The target is acyl carrier protein from uncultured Acetatifactor sp.

Target sequence: MKADDVCSKVIEILDAYMEGVEWDSIGHDAGLAEQGMDSMTFIQVVVDIEAQFDIEIPDEYLLAEKMGTIGRIVDVVCGLLDGSI

Starting antibody Fv, numbered sequentially along each chain: VH: EVQLLESGGGVVQPGGSLRLSCAASGFTFRRYAMNWVRQAPGRGLEWVSAIEKGNTFIYYADSVKGRFTISRDNSKNTLYLQMNSLRAEDTAVYYCAKDDVLESGGHYHTVIAYWGQGTLVTVSS VL: DIVMTQSPLSLPVTPGEPASISCRSSQSLLRGNRFNFLDWYLQKPGQSPQLLIYLASNRASGVPDRFSGSGSGTDFTLKISRVEAEDVGVYYCMQDVQFPLTFGQGTRLEIK

The two are predicted to dock like this:
Amino acid sequence: MKADDVCSKVIEILDAYMEGVEWDSIGHDAGLAEQGMDSMTFIQVVVDIEAQFDIEIPDEYLLAEKMGTIGRIVDVVCGLLDGSI
Amino acid sequence: EVQLLESGGGVVQPGGSLRLSCAASGFTFRRYAMNWVRQAPGRGLEWVSAIEKGNTFIYYADSVKGRFTISRDNSKNTLYLQMNSLRAEDTAVYYCAKDDVLESGGHYHTVIAYWGQGTLVTVSS
Amino acid sequence: DIVMTQSPLSLPVTPGEPASISCRSSQSLLRGNRFNFLDWYLQKPGQSPQLLIYLASNRASGVPDRFSGSGSGTDFTLKISRVEAEDVGVYYCMQDVQFPLTFGQGTRLEIK
Repeated sequence: MKADDVCSKVIEILDAYMEGVEWDSIGHDAGLAEQGMDSMTFIQVVVDIEAQFDIEIPDEYLLAEKMGTIGRIVDVVCGLLDGSI
Repeated sequence: EVQLLESGGGVVQPGGSLRLSCAASGFTFRRYAMNWVRQAPGRGLEWVSAIEKGNTFIYYADSVKGRFTISRDNSKNTLYLQMNSLRAEDTAVYYCAKDDVLESGGHYHTVIAYWGQGTLVTVSS
Repeated sequence: DIVMTQSPLSLPVTPGEPASISCRSSQSLLRGNRFNFLDWYLQKPGQSPQLLIYLASNRASGVPDRFSGSGSGTDFTLKISRVEAEDVGVYYCMQDVQFPLTFGQGTRLEIK
């Protein structure tokens, strides 16, 4: 799956659990916590990502600072899908 | 089939300690969040604690914070609850509960879905 | 904490008749304008709780279609279209939108 397709799916998942975010206007380095993501929302997003992409995110990545932006989430998903991580 | 078997309950004096265990089988234990939920005799359900996959996120009810410690050993497929400084109001049946990943509206959610038979803890002076 | 309030607390029902249980939350359980994080459980006499309904309206596996859930935001309802003897027990709603997870007080359904 190409990175653009992964990014689109990740944003769709984020949008399902977060309201009031203008996804087209925020940078992929912007902190999702500053956009209103709390720990319960993070847990739900991770669960949905794992199921949607049929992946298991390793424990070392299950940290807000490792997956706290769109860009970092996409990098983790792409790395798991291509076997680089 | 998912099986959850709690053990370690018993009678203890106030201020004492107990360690509960929950032996899990029938699923890939490391992939699922686990919970402790308790029920005082003749009373309703009270959520006690959760531990997410990966040990990164651990949560407690205010009534047990600082006294109870949830942990898991993924190599042994076992969930634990260390209970210290026990009080009379901690008297309850303690259930081990497993989340499941369930679909709604094209998305997947974690939901408490499977429960063990429970183990009774009695704190009596 | 989100307070979950059930009514009625006791519900005697004639077999074959419908039953309705209300659950209200002190805060909205709706996230993303899409998902209500409200689950229903049944605890039959002498048994552990079992999941009936998840995310307000989805029946868990093996749950008969006479059970249905509805509602959004702060007001939710569990309905049983025709009560059977095996439906006796205590029904709990629970919110899973934020920690701590919290249950309603329970509604005891009995056959009269």

Every structure and outcome here comes from comparing computed predictions, and none was measured.

## Mutant 1: heavy-chain H107Y

Heavy-chain His107, in CDR-H3, lay against the target's Ile13, Ala16 and Asp48 and hydrogen-bonded to that aspartate. The predicted effect of H107Y on affinity was strongly detrimental. Tyrosine still touched Ala16 and Asp48, but lost Ile13 and the hydrogen bond. Elsewhere, heavy-chain Lys53 let go of the target's Ile57 backbone, and light-chain Arg31 lost its salt bridge to target Asp38. The larger ring probably could not reproduce histidine's bonding geometry.

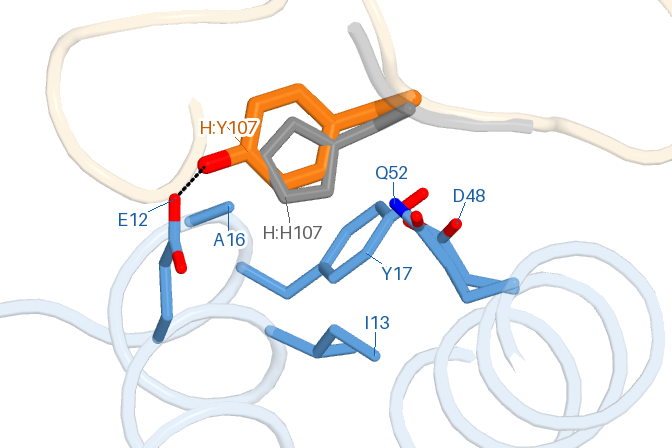
Heavy-chain H107Y, with the old side chain in gray, the new one in orange, and target residues including Ile13, Ala16 and Asp48 in blue. Each close-up shows one of several predicted models, with close polar atoms joined by dashes; the text follows the consensus of the predictions, so the two can differ.

## Mutant 2: heavy-chain G106A

Next door, heavy-chain Gly106 hydrogen-bonded through its backbone to target Gln52. Computationally, the binder carrying G106A bound far less favorably than the running best, still the starting design. It could not be placed reliably on the target. The loop may need a backbone shape that only glycine adopts easily.

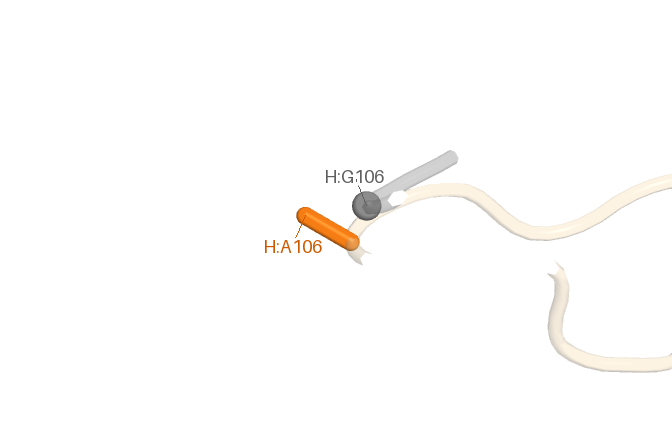
Heavy-chain G106A laid onto the earlier design's pose, with no target residue near enough to draw.

## Mutant 3: heavy-chain R31Y

In CDR-H1, heavy-chain Arg31 rested against target Glu56 and formed a salt bridge with it. Following R31Y, predicted binding to the target was sharply reduced. No dependable binding arrangement emerged. A neutral tyrosine cannot form a salt bridge, which suggests that the positive charge mattered here.

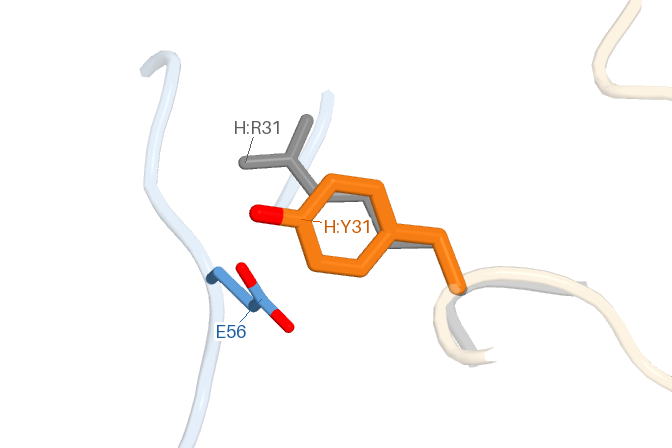
Heavy-chain R31Y overlaid on the earlier pose, beside target Glu56.

## Mutant 4: light-chain G32W

Light-chain Gly32, in CDR-L1, only brushed the target stretch from Asp15 to Glu19. In the G32W variant, modelled recognition of the target was much poorer. The complex was too uncertain to show contacts, but a side chain here may crowd the target or distort the loop.

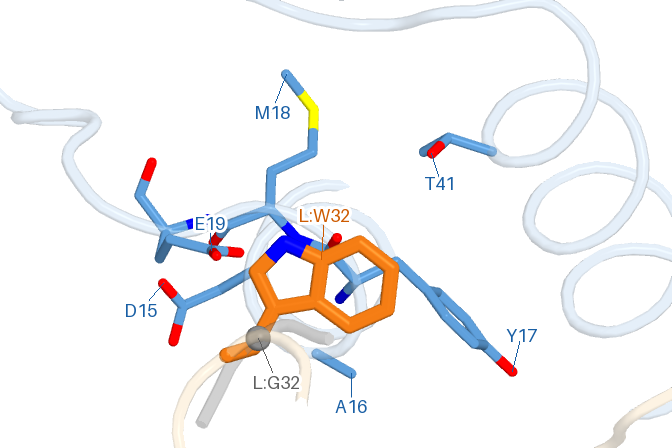
Light-chain G32W overlaid on the earlier pose, with target Asp15 through Glu19 and Thr41.

## Mutant 5: light-chain D96N

Light-chain Asp96, in CDR-L3, made only glancing contact with target Met40. With D96N, the antibody was predicted to be a tighter binder than the running best, and the substitution was carried forward. Asparagine merely grazed target Met40 and Gln44, so direct contacts did not explain the gain. Removing a negative charge while keeping the side chain's shape may have suited this acidic target.

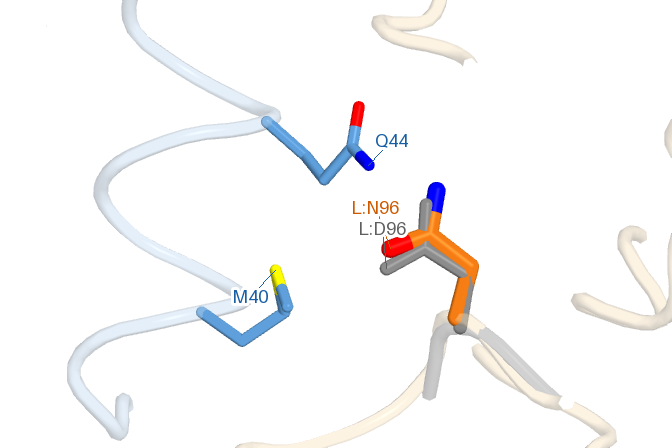
Light-chain D96N near target Met40 and Gln44.

## Mutant 6: heavy-chain H107Y

H107Y was tried again, now alongside light-chain Asn96. Heavy-chain His107 had kept its contacts with target Ile13, Ala16 and Asp48, including the hydrogen bond. The expected effect on affinity was severely detrimental. This time the mutant had no trustworthy placement, again suggesting that tyrosine fitted the histidine's niche poorly.

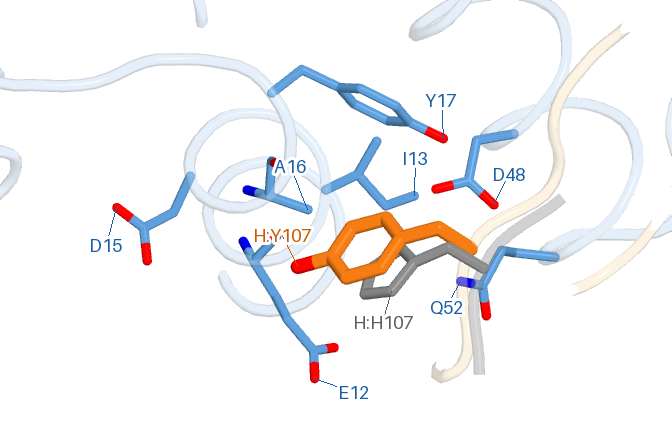
Heavy-chain H107Y overlaid on the earlier pose, with target residues including Ile13, Ala16, Asp48 and Gln52.

## Mutant 7: heavy-chain Y108N

Heavy-chain Tyr108, in CDR-H3, leaned on target Ala51, while its backbone hydrogen-bonded to target Tyr17 and Asp48. The binder carrying Y108N was computed to bind much less favorably than the running best. Its position on the target was unresolved. Asparagine offers the same backbone groups, so the likely loss was the ring, which may have braced the loop against the target helix.

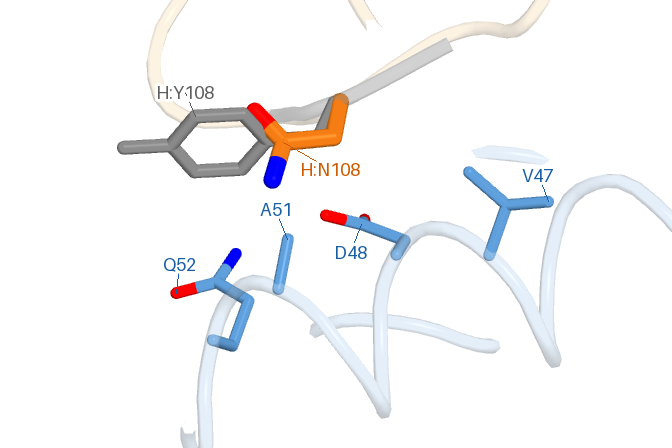
Heavy-chain Y108N overlaid on the earlier pose, with target Val47, Asp48, Ala51 and Gln52.

## Mutant 8: light-chain G32D

In the running best, the backbone of light-chain Gly32 now hydrogen-bonded to target Glu19. Following G32D, modelled binding was greatly reduced. Aspartate met target Ala16, but the backbone bond disappeared. So did the hydrogen bonds from heavy-chain His109 to target Tyr17 and from light-chain Arg31 to target Thr41, and heavy-chain His107 left target Ile13. Adding a side chain probably disturbed the fit, perhaps aggravated by repulsion from the target's Asp15 and Glu19.

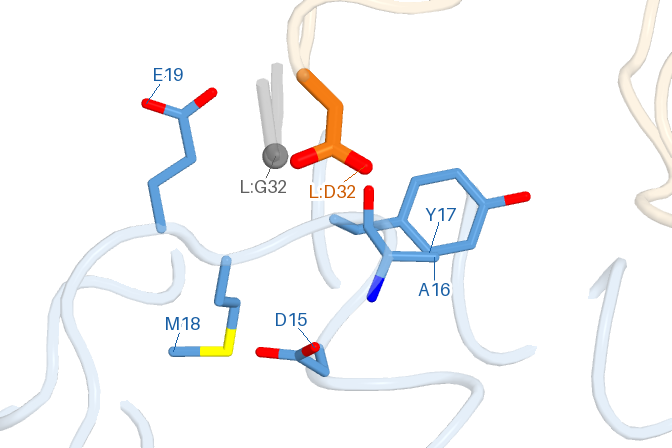
Light-chain G32D beside target Asp15 through Glu19.

## Mutant 9: light-chain V97L

Light-chain Val97, in CDR-L3, sat just within reach of target Met40. In the V97L variant, predicted recognition was intact but no better, so valine stayed. Leucine also only skimmed Met40, and heavy-chain Thr110 lost contact with target Val47. The extra carbon apparently found little to bury at this peripheral position.

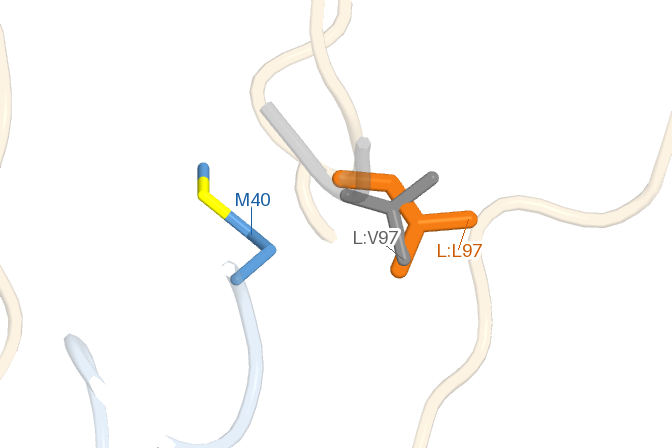
Light-chain V97L near target Met40.

## Mutant 10: heavy-chain E52F

Heavy-chain Glu52, in CDR-H2, lay against target Ile43. E52F produced a tighter predicted binder than the running best and was kept alongside light-chain D96N. Phenylalanine covered the target's Ile43, Val46, Val47 and Leu62. Heavy-chain Thr56 gained a hydrogen bond to target Asp59, while light-chain Arg31 lost its bond to target Thr41. Burying a carboxylate against nonpolar side chains is costly, so an uncharged aromatic ring was probably a better match for this patch.

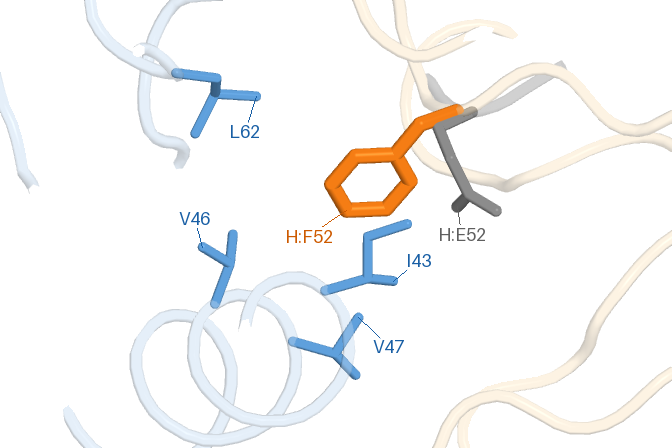
Heavy-chain E52F with target Ile43, Val46, Val47 and Leu62.

## Mutant 11: light-chain G32L

Light-chain Gly32 still made its backbone hydrogen bond to target Glu19. The computed effect of G32L on affinity was detrimental. Leucine spread along target Ala16 through Glu19 but gave up that bond. Heavy-chain contacts changed too: Tyr59 gained a hydrogen bond to target Ser39 and Arg31 settled against target Glu56, but Phe52 and Phe57 left target Leu62 and Thr56 released target Asp59. As with tryptophan and aspartate, the side chain seemed to upset a fit that glycine allowed.

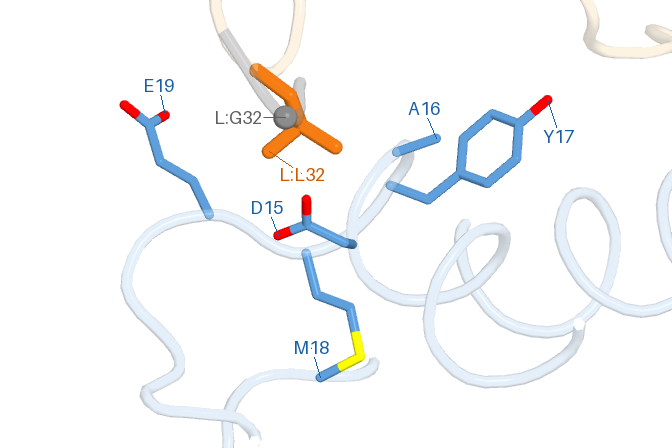
Light-chain G32L alongside target Asp15 through Glu19.

## Mutant 12: light-chain N96G

Light-chain Asn96 had only faint contact with target Met40 and Gln44. Computationally, the N96G mutant bound very unfavorably compared with the running best. Glycine made a backbone hydrogen bond to Gln44, but the antibody shifted on the target. Heavy-chain Phe52, Thr56 and His107 lost their respective contacts with target Leu62, Asp59 and Ile13. Together with the aspartate result, this suggested that a neutral side chain here helps support the loop.

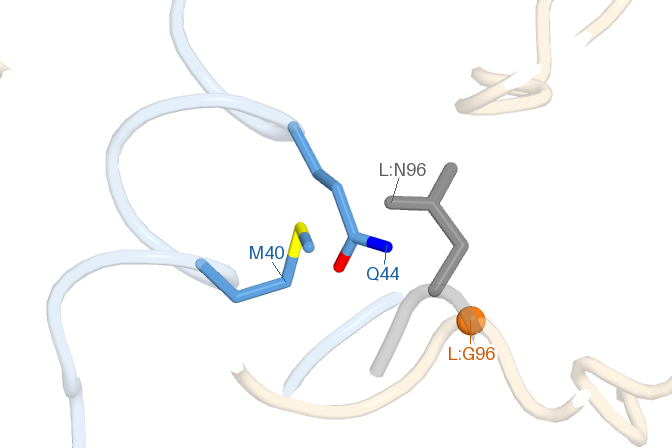
Light-chain N96G with target Met40 and Gln44.

## Mutant 13: heavy-chain F57N

Heavy-chain Phe57, in CDR-H2, nestled against target Phe42, Ile43 and Leu62. Following F57N, predicted binding fell steeply. The prediction did not settle on a credible complex. A small polar amide was probably a poor replacement for a ring covering this hydrophobic surface.

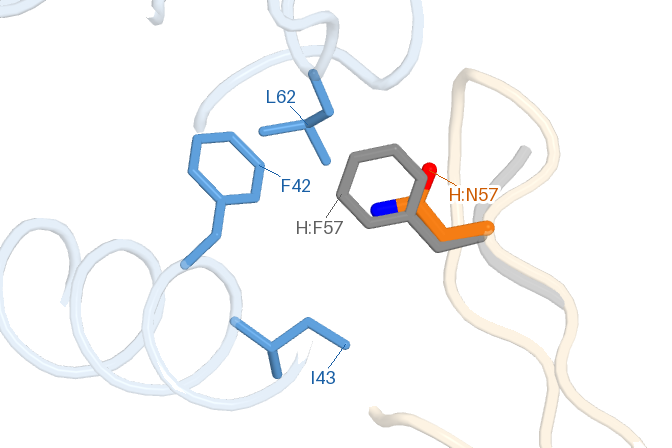
Heavy-chain F57N overlaid on the earlier pose, with target Phe42, Ile43 and Leu62.

## Mutant 14: heavy-chain F57E

This substitution replaced the same heavy-chain ring, seated on target Phe42, Ile43 and Leu62, with glutamate. In the F57E variant, computed recognition was far poorer. Again there was no reliable structure to inspect. Losing the hydrophobic cover would account for both results, and a negative charge may have added a further cost.

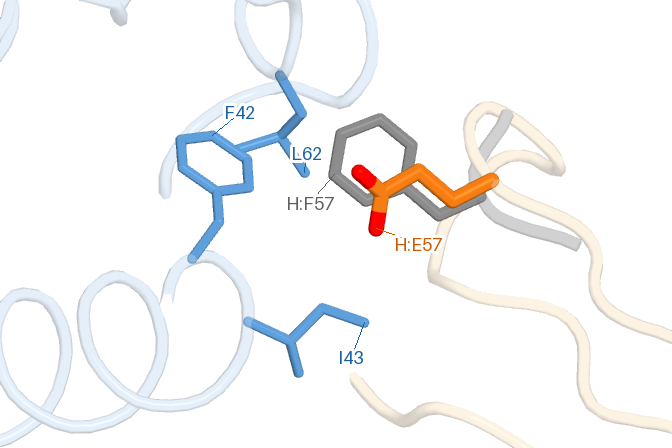
Heavy-chain F57E overlaid on the earlier pose, with target Phe42, Ile43 and Leu62.

## Mutant 15: heavy-chain F52Y

Heavy-chain Phe52 contacted target Ile43, Val46, Val47 and Leu62. With F52Y, the antibody was predicted to bind about as tightly as the running best, so phenylalanine stayed. Tyrosine retained only Ile43, and heavy-chain Thr56 lost its bond to target Asp59. In possible compensation, heavy-chain Lys53 reached target Leu62, and light-chain Arg31 regained its links to target Asp38 and Thr41. Having an uncharged ring in place of glutamate may therefore matter more than the ring's exact contacts.

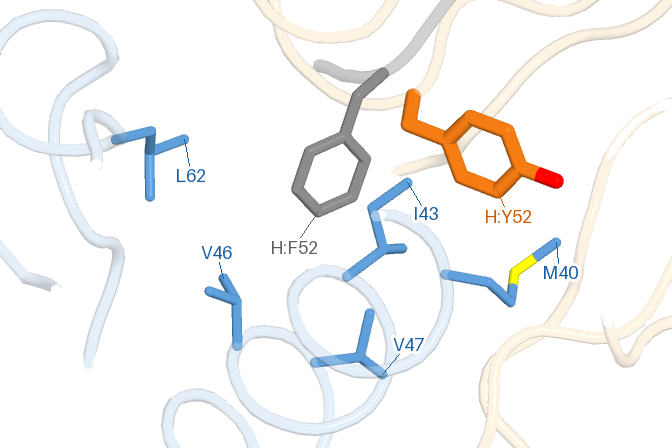
Heavy-chain F52Y with target Met40, Ile43, Val46, Val47 and Leu62.

## Mutant 16: light-chain F37T

Light-chain Phe37, in CDR-L1, rested on target Tyr17 and Gln44. F37T had essentially no expected effect on affinity and was not carried forward. Threonine made no consistent target contact. Hydrogen bonds were lost from heavy-chain Thr56 to target Asp59, heavy-chain His109 to target Tyr17, and light-chain Gly32 to target Glu19. However, light-chain Asn33 now touched and hydrogen-bonded to Glu19, which may have offset some of the losses.

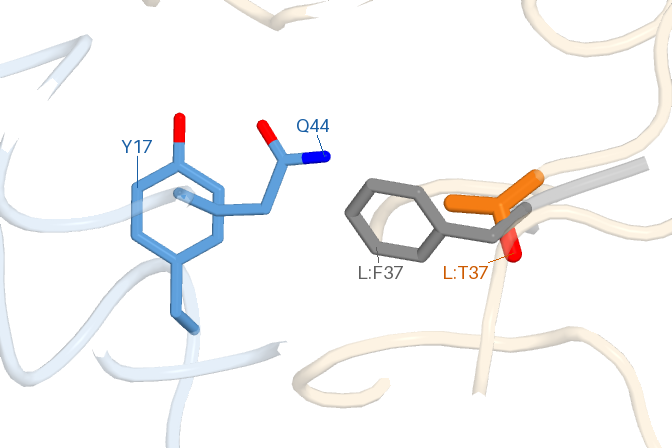
Light-chain F37T with target Tyr17 and Gln44.

## What this target wants

The overall best design carried light-chain D96N + heavy-chain E52F. It was predicted to bind far better than the starting antibody, with a confidently modelled interface.

Final sequence: VH: EVQLLESGGGVVQPGGSLRLSCAASGFTFRRYAMNWVRQAPGRGLEWVSAIFKGNTFIYYADSVKGRFTISRDNSKNTLYLQMNSLRAEDTAVYYCAKDDVLESGGHYHTVIAYWGQGTLVTVSS VL: DIVMTQSPLSLPVTPGEPASISCRSSQSLLRGNRFNFLDWYLQKPGQSPQLLIYLASNRASGVPDRFSGSGSGTDFTLKISRVEAEDVGVYYCMQNVQFPLTFGQGTRLEIK

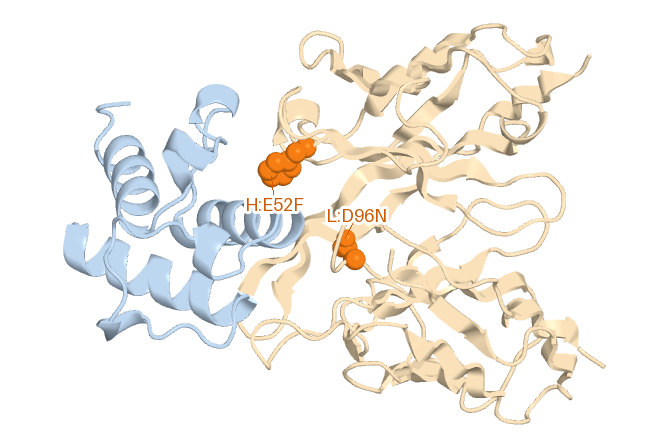
The final complex, with the target in pale blue, the binder in pale orange, and light-chain D96N + heavy-chain E52F as orange spheres.

The predictions favored aromatic side chains over the target's hydrophobic patch of Phe42, Ile43, Val46, Val47 and Leu62. That meant phenylalanine or tyrosine at heavy-chain position 52 and phenylalanine at heavy-chain position 57. Nearby acidic residues were met with positive charge: heavy-chain Arg30 and Arg31 paired with target Glu56, and heavy-chain Lys53 with target Glu50, although of these only Arg31 was tested.

In CDR-H3, the predictions favored keeping heavy-chain Gly106, His107 and Tyr108, which combined close packing with hydrogen bonds to target Tyr17, Asp48 and Gln52. On the light chain, they preferred glycine at position 32 and neutral asparagine at 96, while tolerating leucine at 97 and threonine at 37.

The choices to avoid, by these predictions, were glutamate or a small polar residue against the hydrophobic patch, loss of the charge at heavy-chain 31, changes in size at heavy-chain 106 to 108, an added side chain at light-chain 32, and removal of the one at light-chain 96.